Target, the stress-response A/B barrel domain-containing protein from Phaseoleae: MAEAKREVRLIVLAKFKEEATPEKIEEAITEYAKLVDVIPAMNSFHWGKDDSAKVNLHLHEGYTHIFESTFDNIEGVQEYEDHPDHAVFEKLLLSCTEKLLVITYQPTIVNLQK

Starting nanobody, numbered like the target sequentially along the chain shown: QVQLQESGGGLVQAGGSLRLSCAASGSIFSSGIYGWYRQAPGKEREFVAAIDPFGNTDYADSVKGRFTISRDNAKNTVYLQMNSLKPEDTAVYYCAVTSFLSPTRQYWGQGTQVTVSS

Backbone model:
Amino acid sequence: MAEAKREVRLIVLAKFKEEATPEKIEEAITEYAKLVDVIPAMNSFHWGKDDSAKVNLHLHEGYTHIFESTFDNIEGVQEYEDHPDHAVFEKLLLSCTEKLLVITYQPTIVNLQK
Amino acid sequence: QVQLQESGGGLVQAGGSLRLSCAASGSIFSSGIYGWYRQAPGKEREFVAAIDPFGNTDYADSVKGRFTISRDNAKNTVYLQMNSLKPEDTAVYYCAVTSFLSPTRQYWGQGTQVTVSS
């Protein structure tokens, strides 16, 4: 039986080290974004800063940045993980972050009756 | 493909110590979340300890203060120092690793036997 492949989303939350310079943080984000161009399995990349800190709500566990990537299926995530450029990027990210949270999931489609 | 090989198991008297090693080979992971698990006869496999790429550790309550997990990234090796061993620590100990930045796969070793005599 052929199985339908299900989209996989990869969410990374990051807290950069206190000593990380703005240039280093920008470098890390830029190199993360470049992976979409060199790793065929990686379909998209989006990022943003956590806006909740602006309202003095400390519910974010110290994370400041959110990164989102998408893949066609779990095999695509494994291809991404195995790619040499991912390994180079991983060292860069770990060198300037103090804390990371990584989650993968396959979205559930919700069709509400009209 | 990641392969994990545990070593350092054996027979030890209660109160004694052992150091388990877990060597990763063939891996292109530059980092992972490594864990130790154990399974006693007739019981389910249970969590023992874990270490992430930042060096943060977590331990099961039953081993806190007696066991220490550590890693040597240059050797792709993770260690479990087990002190003050008790007969209830007798089990097959398994090393496992999950990719940190794409945690969709978990790789397991073959296990190493630890036997603690009273």
């Amino acid at each position: 039986m052929a199985e339908a492949k299900r989209e996989v989303r990869l969410i990374v939350l990051a807290k950069f080290k206190e000593e990380a310079t703005p240039e280093k943080i920008e470098e890390a984000i830029t190199e993360y974004a470049k992976l979409v161009d060199v790793i065929p399995a990686m379909n998209s990349f989006h990022w943003g800063k956590d806006d909740s800190a602006k309202v003095n709500l400390h519910l974010h566990e110290g994370y400041t940045h959110i990164f989102e990537s998408t893949f066609d299926n779990i095999e695509g995530v494994q291809e991404y993980e195995d790619h040499p450029d991912h390994a180079v990027f991983e060292k860069l990210l770990l060198s300037c972050t103090e804390k990371l949270l990584v989650i993968t999931y396959q979205p559930t489609i919700v069709n509400l009756q009209k | 493909q990641v392969q994990l090989q545990e070593s350092g198991g054996g027979l030890v008297q209660a109160g004694g110590s052992l150091r388990l090693s877990c060597a990763a080979s063939g891996s292109i992971f530059s980092s992972g979340i490594y864990g130790w698990y154990r399974q006693a006869p007739g019981k389910e496999r249970e969590f023992v300890a874990a270490i992430d790429p930042f060096g943060n550790t977590d331990y099961a309550d039953s081993v806190k203060g007696r066991f220490t997990i550590s890693r040597d990234n240059a050797k792709n090796t993770v260690y479990l120092q087990m002190n003050s061993l008790k007969p209830e620590d007798t089990a097959v100990y398994y090393c496992a690793v999950t990719s940190f930045l794409s945690p969709t796969r978990q790789y397991w070793g073959q296990g190493t036997q630890v036997t603690v005599s009273s």

Every structure and every binding effect described here was computed; none was measured in a laboratory.

### Mutant 1: F54S+T104D

F54S, in CDR2, and T104D, in CDR3, were introduced together into the starting nanobody, the first working design. The mutant was predicted to bind worse, so the working design stayed as it was. Neither complex was modelled with a trustworthy placement, so no contacts can account for the result. Serine gave up the aromatic bulk of Phe54 and aspartate added a negative charge; either change may have been unfavorable.

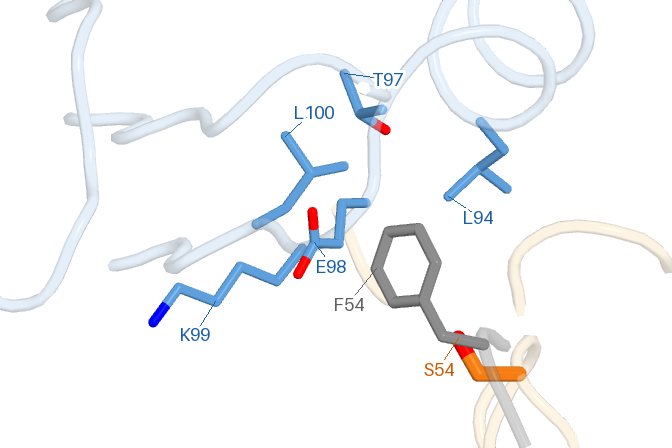
Close-up of F54S, with the old side chain gray, the new one orange and target residues Leu94, Thr97, Glu98, Lys99 and Leu100 blue. Here and below, any dashes link polar atoms that lie close in one sampled model; some don't hold up in repeat predictions, and the text doesn't count them.

### Mutant 2: S99D+R105L

Both mutations lay in CDR3: S99D added a negative charge and R105L removed a positive one. The mutant was predicted to bind worse than the working design, which was retained. The binder's position on the target was again too uncertain to read contacts from. The shift toward negative charge may have been at fault, though the two mutations cannot be separated.

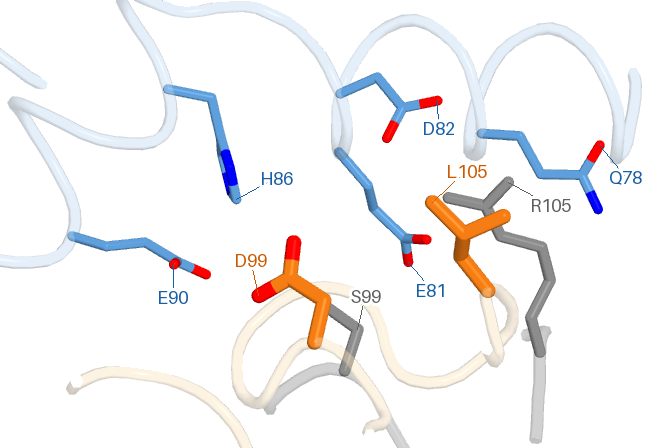
Close-up of S99D and R105L, with target residues Gln78, Glu81, Asp82, His86 and Glu90.

### Mutant 3: F29Y+R105Y

F29Y added a hydroxyl group to an aromatic ring in CDR1, while R105Y exchanged a charged CDR3 side chain for an aromatic one. Together they were predicted to impair binding, and the working design did not change. With no reliable placement before or after, the contacts explain nothing. Loss of the positive charge at position 105 is one possible cause.

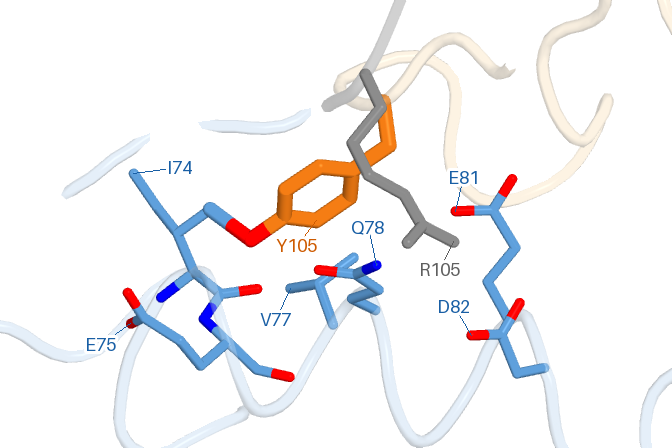
Close-up of R105Y, with target residues Ile74, Glu75, Val77, Gln78, Glu81 and Asp82.

### Mutant 4: S31D+L101Q

This mutant carried S31D in CDR1 and L101Q in CDR3. It scored below the working design in the predictions and was not carried forward. The model could not settle where either residue lay against the target. Aspartate brought in a negative charge and glutamine replaced a greasy side chain with a polar one, and either may have weakened the predicted binding.

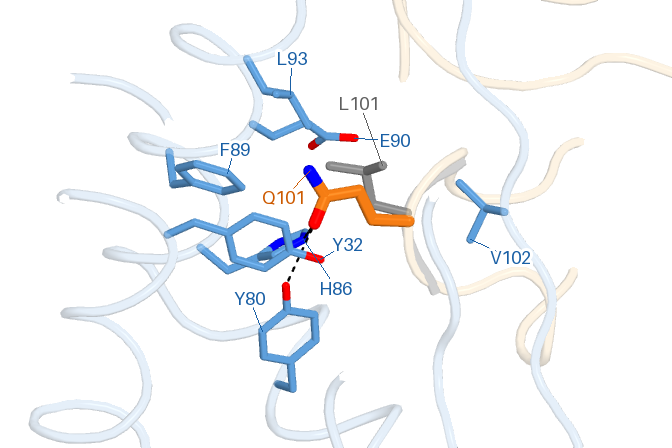
Close-up of L101Q, with target residues Tyr32, Tyr80, His86, Phe89, Glu90, Leu93 and Val102.

### Mutant 5: S31N+R105Y

S31N kept CDR1 position 31 polar but enlarged it; R105Y again placed tyrosine in CDR3. The mutant was predicted to bind worse, leaving the working design in place. No dependable contacts were available for either version. The result would fit a cost for losing the arginine charge, but a contribution from Asn31 cannot be excluded.

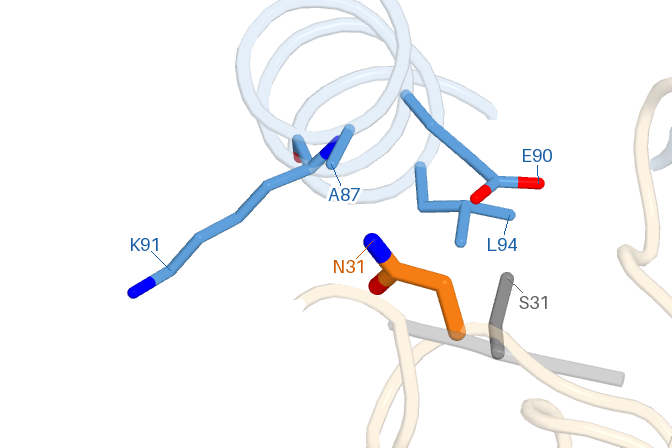
Close-up of S31N, with target residues Ala87, Glu90, Lys91 and Leu94.

### Mutant 6: F29Y+F54L

F29Y in CDR1 was combined with F54L in CDR2. The mutant scored about level with the working design in the predictions, and neither mutation was kept. Here the model did show contacts: Leu54 lay against the target's Leu94 and Lys99, whereas Tyr29 held no lasting contact. Leucine is smaller than phenylalanine but still hydrophobic, which may be why the exchange was tolerated.

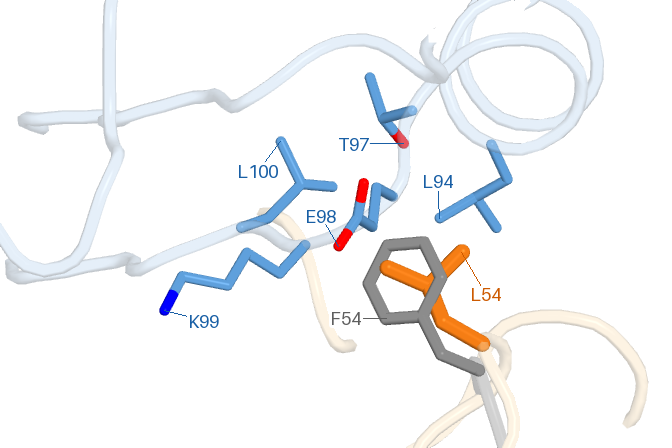
Close-up of F54L, with target residues Leu94, Thr97, Glu98, Lys99 and Leu100.

### Mutant 7: S31K+R105K

S31K put a positive charge into CDR1, and R105K kept one in CDR3 on a different side chain. This mutant was predicted to bind worse, and the working design was unchanged. Its placement was uncertain, so the contacts cannot say why. Since the total positive charge rose, extra positive charge alone was apparently not enough to help.

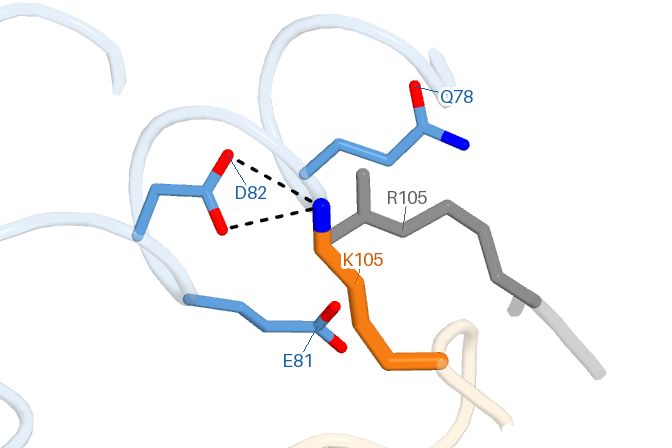
Close-up of R105K, with target residues Gln78, Glu81 and Asp82.

### Mutant 8: S99R+F100V

In CDR3, S99R introduced a long, positively charged side chain and F100V a smaller hydrophobic one. The mutant was predicted to bind better, and both mutations entered the working design. The earlier contacts were unknown, but now Arg99 formed a salt bridge with the target's Glu90 and a hydrogen bond to the backbone of Glu81. Val100 rested against Leu94 and Leu100 of the target. Opposite charges at Arg99 and Glu90 probably helped, although Val100 may share the credit.

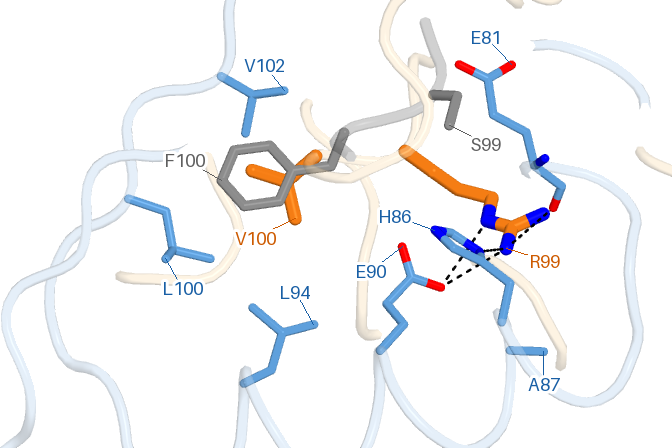
Close-up of S99R and F100V, with target residues Glu81, His86, Ala87, Glu90, Leu94, Leu100 and Val102.

### Mutant 9: V100L+R105K

V100L lengthened a hydrophobic CDR3 side chain, and R105K exchanged one positive residue for another. The mutant was predicted to bind worse, so Val100 and Arg105 stayed. The binder's Leu100 kept contact with the target's Leu100 and reached Val102, but lost Leu94. Lys105 preserved Arg105's contact with Gln78 and salt bridge with Asp82, and also packed against Asp82. The larger side chain at position 100 may have fitted less well; the contacts do not settle it.

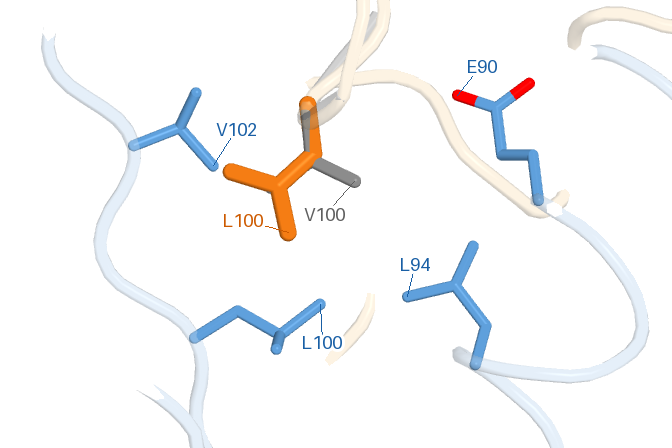
Close-up of V100L, with target residues Glu90, Leu94, Leu100 and Val102.

### Mutant 10: L101I+R105P

L101I changed the shape of a hydrophobic CDR3 residue, and R105P replaced a charged one with proline. Binding was predicted to be far worse, and neither mutation was retained. In the working design, Leu101 packed against the target's Val12, Glu90 and Leu93 and made a backbone hydrogen bond to His86, while Arg105 paired with Asp82. The mutant had no reliable placement. Proline's lack of charge may have mattered, but the share due to Ile101 is unknown.

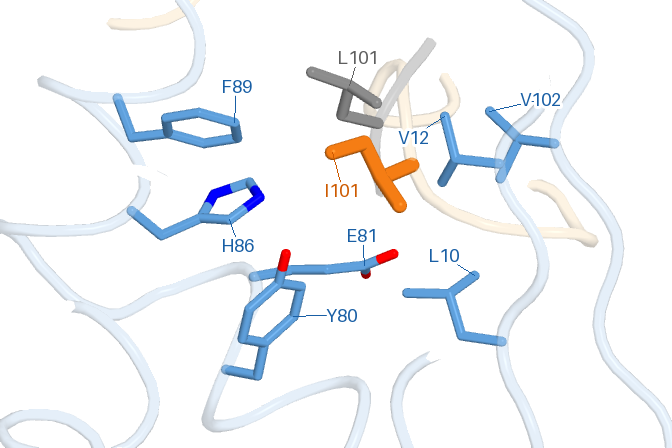
Close-up of L101I, with target residues Leu10, Val12, Tyr80, Glu81, His86, Phe89 and Val102.

### Mutant 11: S31V+F54W

S31V made a CDR1 position hydrophobic, and F54W enlarged the aromatic side chain in CDR2. The mutant was predicted to bind better, and both mutations joined the working design. Ser31 had touched only Glu90; Val31 also met Lys91 and Leu94. Trp54 kept Phe54's contacts with Leu94, Glu98 and Leu100, lost Lys99, and gained a hydrogen bond to the backbone of Thr97. The binder's Pro53 and Leu101 also gained contact with Leu94, and Leu101 with the target's Leu100. Greater hydrophobic surface probably contributed, without showing which mutation mattered more.

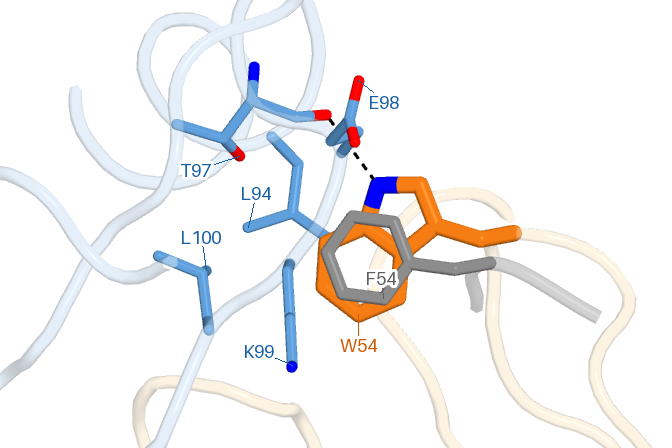
Close-up of F54W, with target residues Leu94, Thr97, Glu98, Lys99 and Leu100.

### Mutant 12: V31P+L101P

Proline was placed at position 31 in CDR1 and at position 101 in CDR3. The mutant was predicted to bind far worse, and the working design kept Val31 and Leu101. Before the change, Val31 touched Glu90, Lys91 and Leu94, while Leu101 met five target residues and made its backbone hydrogen bond to His86. None of this could be placed with confidence afterwards. Proline's rigid backbone may have disturbed either loop.

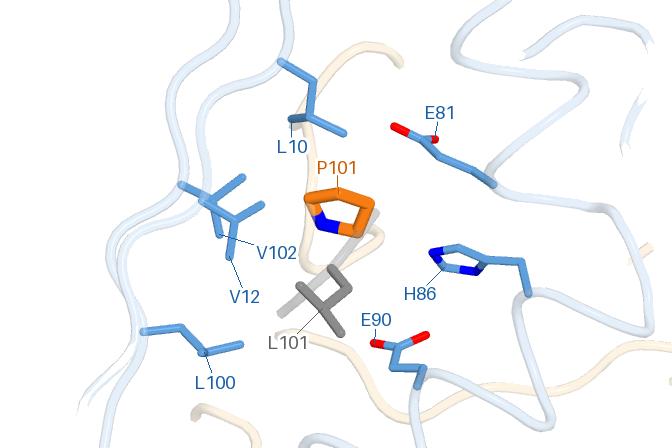
Close-up of L101P, with target residues Leu10, Val12, Glu81, His86, Glu90, Leu100 and Val102.

### Mutant 13: S102F+T104A

S102F put a large aromatic ring into CDR3, and T104A removed a nearby hydroxyl group. Predicted binding fell far below that of the working design, which was left unchanged. Ser102 had packed against the target's Glu81, and Thr104 had held the same glutamate through backbone and side-chain hydrogen bonds. No reliable placement survived. Phenylalanine's size and alanine's inability to make the side-chain hydrogen bond are both plausible causes.

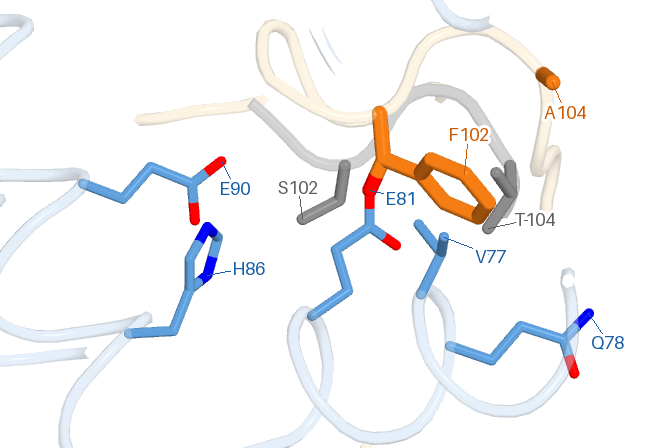
Close-up of S102F and T104A, with target residues Val77, Gln78, Glu81, His86 and Glu90.

### Mutant 14: I33T+R99G

I33T made a CDR1 residue more polar, and R99G stripped the side chain from a CDR3 position. The mutant was predicted to bind worse and was not carried forward. Position 33 had no lasting target contact in either version. Arg99, however, lost its salt bridge with Glu90 and its hydrogen bond to the backbone of Glu81, leaving Gly99 only a faint contact with Glu90. The missing charge probably contributed, although I33T was not tested alone.

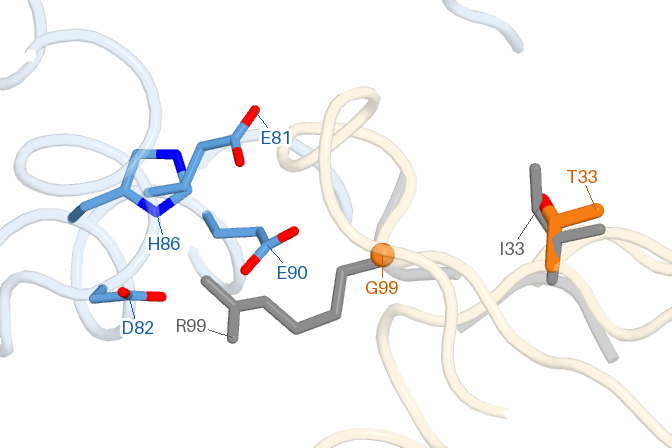
Close-up of I33T and R99G, with target residues Glu81, Asp82, His86 and Glu90.

### Mutant 15: S30G+R105L

S30G trimmed a small CDR1 side chain, and R105L made a charged CDR3 position hydrophobic. The mutant was predicted to bind far worse, and the working design stood. Position 30 made the same slight contact with the target's Leu94 before and after. Leu105 still packed against Gln78 but lost the salt bridge with Asp82. That lost charge pairing is the likeliest explanation, though not an isolated one.

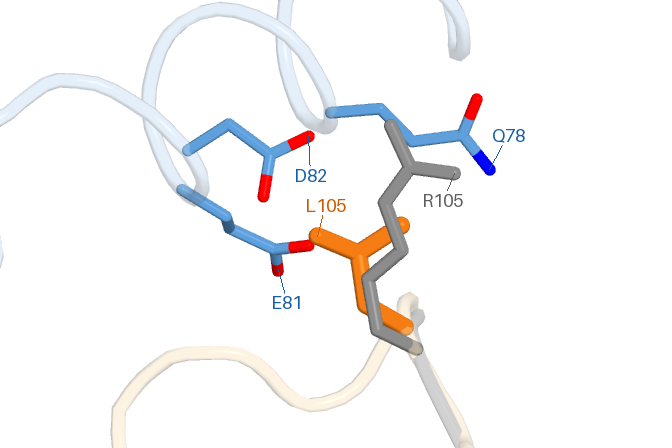
Close-up of R105L, with target residues Gln78, Glu81 and Asp82.

### Mutant 16: V100I+R105K

V100I added a little hydrophobic bulk in CDR3, alongside R105K. The mutant was predicted to bind worse, so neither mutation was adopted. Ile100 kept Val100's contacts with Leu94 and Leu100, and Lys105 kept both the contact with Gln78 and the salt bridge with Asp82. Only Val31's contact with Lys91 disappeared. These contacts do not adequately explain the result.

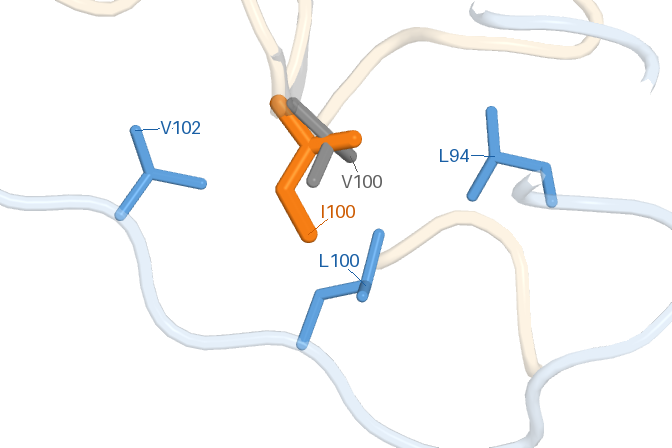
Close-up of V100I, with target residues Leu94, Leu100 and Val102.

### Mutant 17: S27K+S102T

S27K introduced a positive charge in CDR1, and S102T a slightly larger side chain in CDR3. The mutant scored below the working design in the predictions and was set aside. Thr102 kept Glu81 and added Tyr80, and Arg105 gained a salt bridge with Glu81. Against this, Leu101 lost its backbone hydrogen bond to His86, Pro53 lost Leu94, and Val31 lost Lys91. Position 27 also lost its faint contact with Lys91, perhaps because like charges repel.

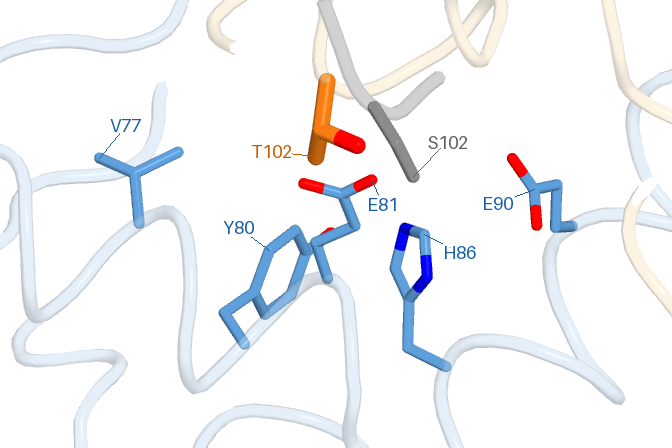
Close-up of S102T, with target residues Val77, Tyr80, Glu81, His86 and Glu90.

### Mutant 18: L101Y+S102R

Two neighboring CDR3 residues were enlarged, L101Y with an aromatic ring and S102R with a long charged chain. The mutant was predicted to bind far worse, and the working design remained. Leu101's hydrophobic contacts and backbone hydrogen bond to His86, and Ser102's contact with Glu81, were replaced by an unreliable placement. The added bulk may not have fitted, but the two positions cannot be judged separately.

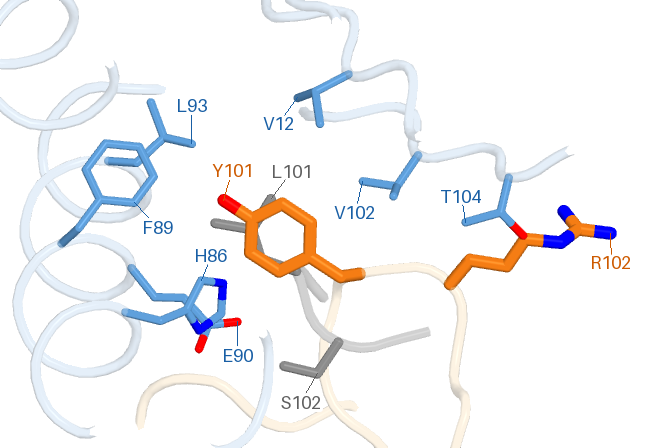
Close-up of L101Y and S102R, with target residues Val12, His86, Phe89, Glu90, Leu93, Val102 and Thr104.

### Mutant 19: Y34F+S102A

Each mutation removed a hydroxyl group, Y34F in CDR1 and S102A in CDR3. The mutant was predicted to bind better, and both mutations were carried forward. Position 34 had no lasting target contact before or after, and Ala102 still packed against Glu81. Arg105 gained contact with Asp82, while Val31 lost Leu94. Such small changes leave the improvement largely unexplained; the lower polarity may have helped.

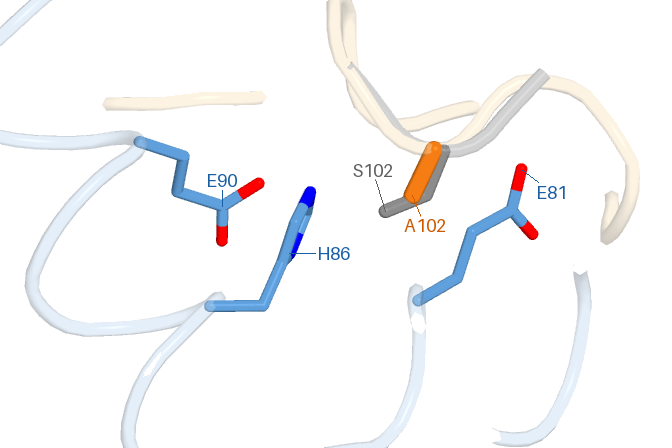
Close-up of S102A, with target residues Glu81, His86 and Glu90.

### The final design

The last working design was the best overall, combining S31V+Y34F+F54W+S99R+F100V+S102A. It was predicted to bind far better than the starting nanobody, with moderate confidence in the modelled interface.

Final design: QVQLQESGGGLVQAGGSLRLSCAASGSIFSVGIFGWYRQAPGKEREFVAAIDPWGNTDYADSVKGRFTISRDNAKNTVYLQMNSLKPEDTAVYYCAVTRVLAPTRQYWGQGTQVTVSS

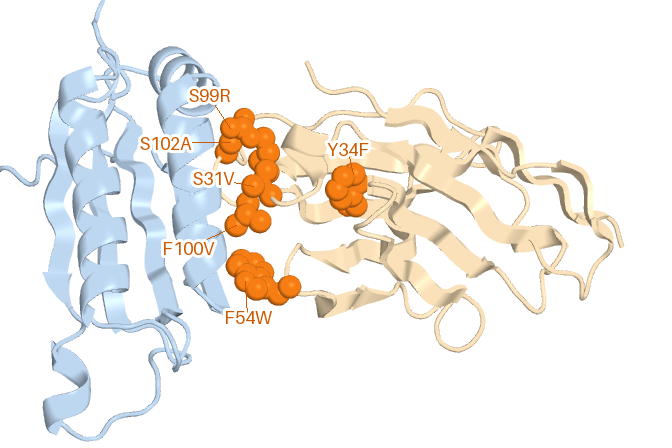
The whole final complex, with the target pale blue, the binder pale orange and the side chains that differ from the start as orange spheres.

### What this target wants from a binder

The predictions favored a CDR3 that joins hydrophobic contact to well-placed positive charge. Arg99 suited Glu90 and the backbone of Glu81, whereas mutants with aspartate or glycine there scored lower. Arg105 paired with Asp82; every mutant replacing it scored lower, even with lysine, but always alongside another mutation.

Between these arginines, Leu101 filled a hydrophobic area formed by Val12, Leu93, Leu94 and Leu100, with a backbone hydrogen bond to His86. No tested replacement was favored. Val100 suited Leu94 and Leu100, and the larger leucine and isoleucine were not favored, though both were tried only with R105K. Position 102 needed a small side chain beside Glu81: alanine appeared in the best design, while mutants with threonine, phenylalanine or arginine fell behind. Thr104 is best kept for its hydrogen bonds to Glu81.

In the other loops, a hydrophobic residue at position 31 and a broad aromatic one at position 54 were favored, with Trp54 reaching Leu94, Leu100 and the backbone of Thr97. Polar or charged residues at 31, and serine at 54, accompanied poorer predictions.

The things to avoid are negative charge facing Glu81, Asp82 and Glu90, bulk at position 102, and proline at positions 31, 101 or 105. Because mutations were always made in pairs, these are preferences to test singly, not settled rules.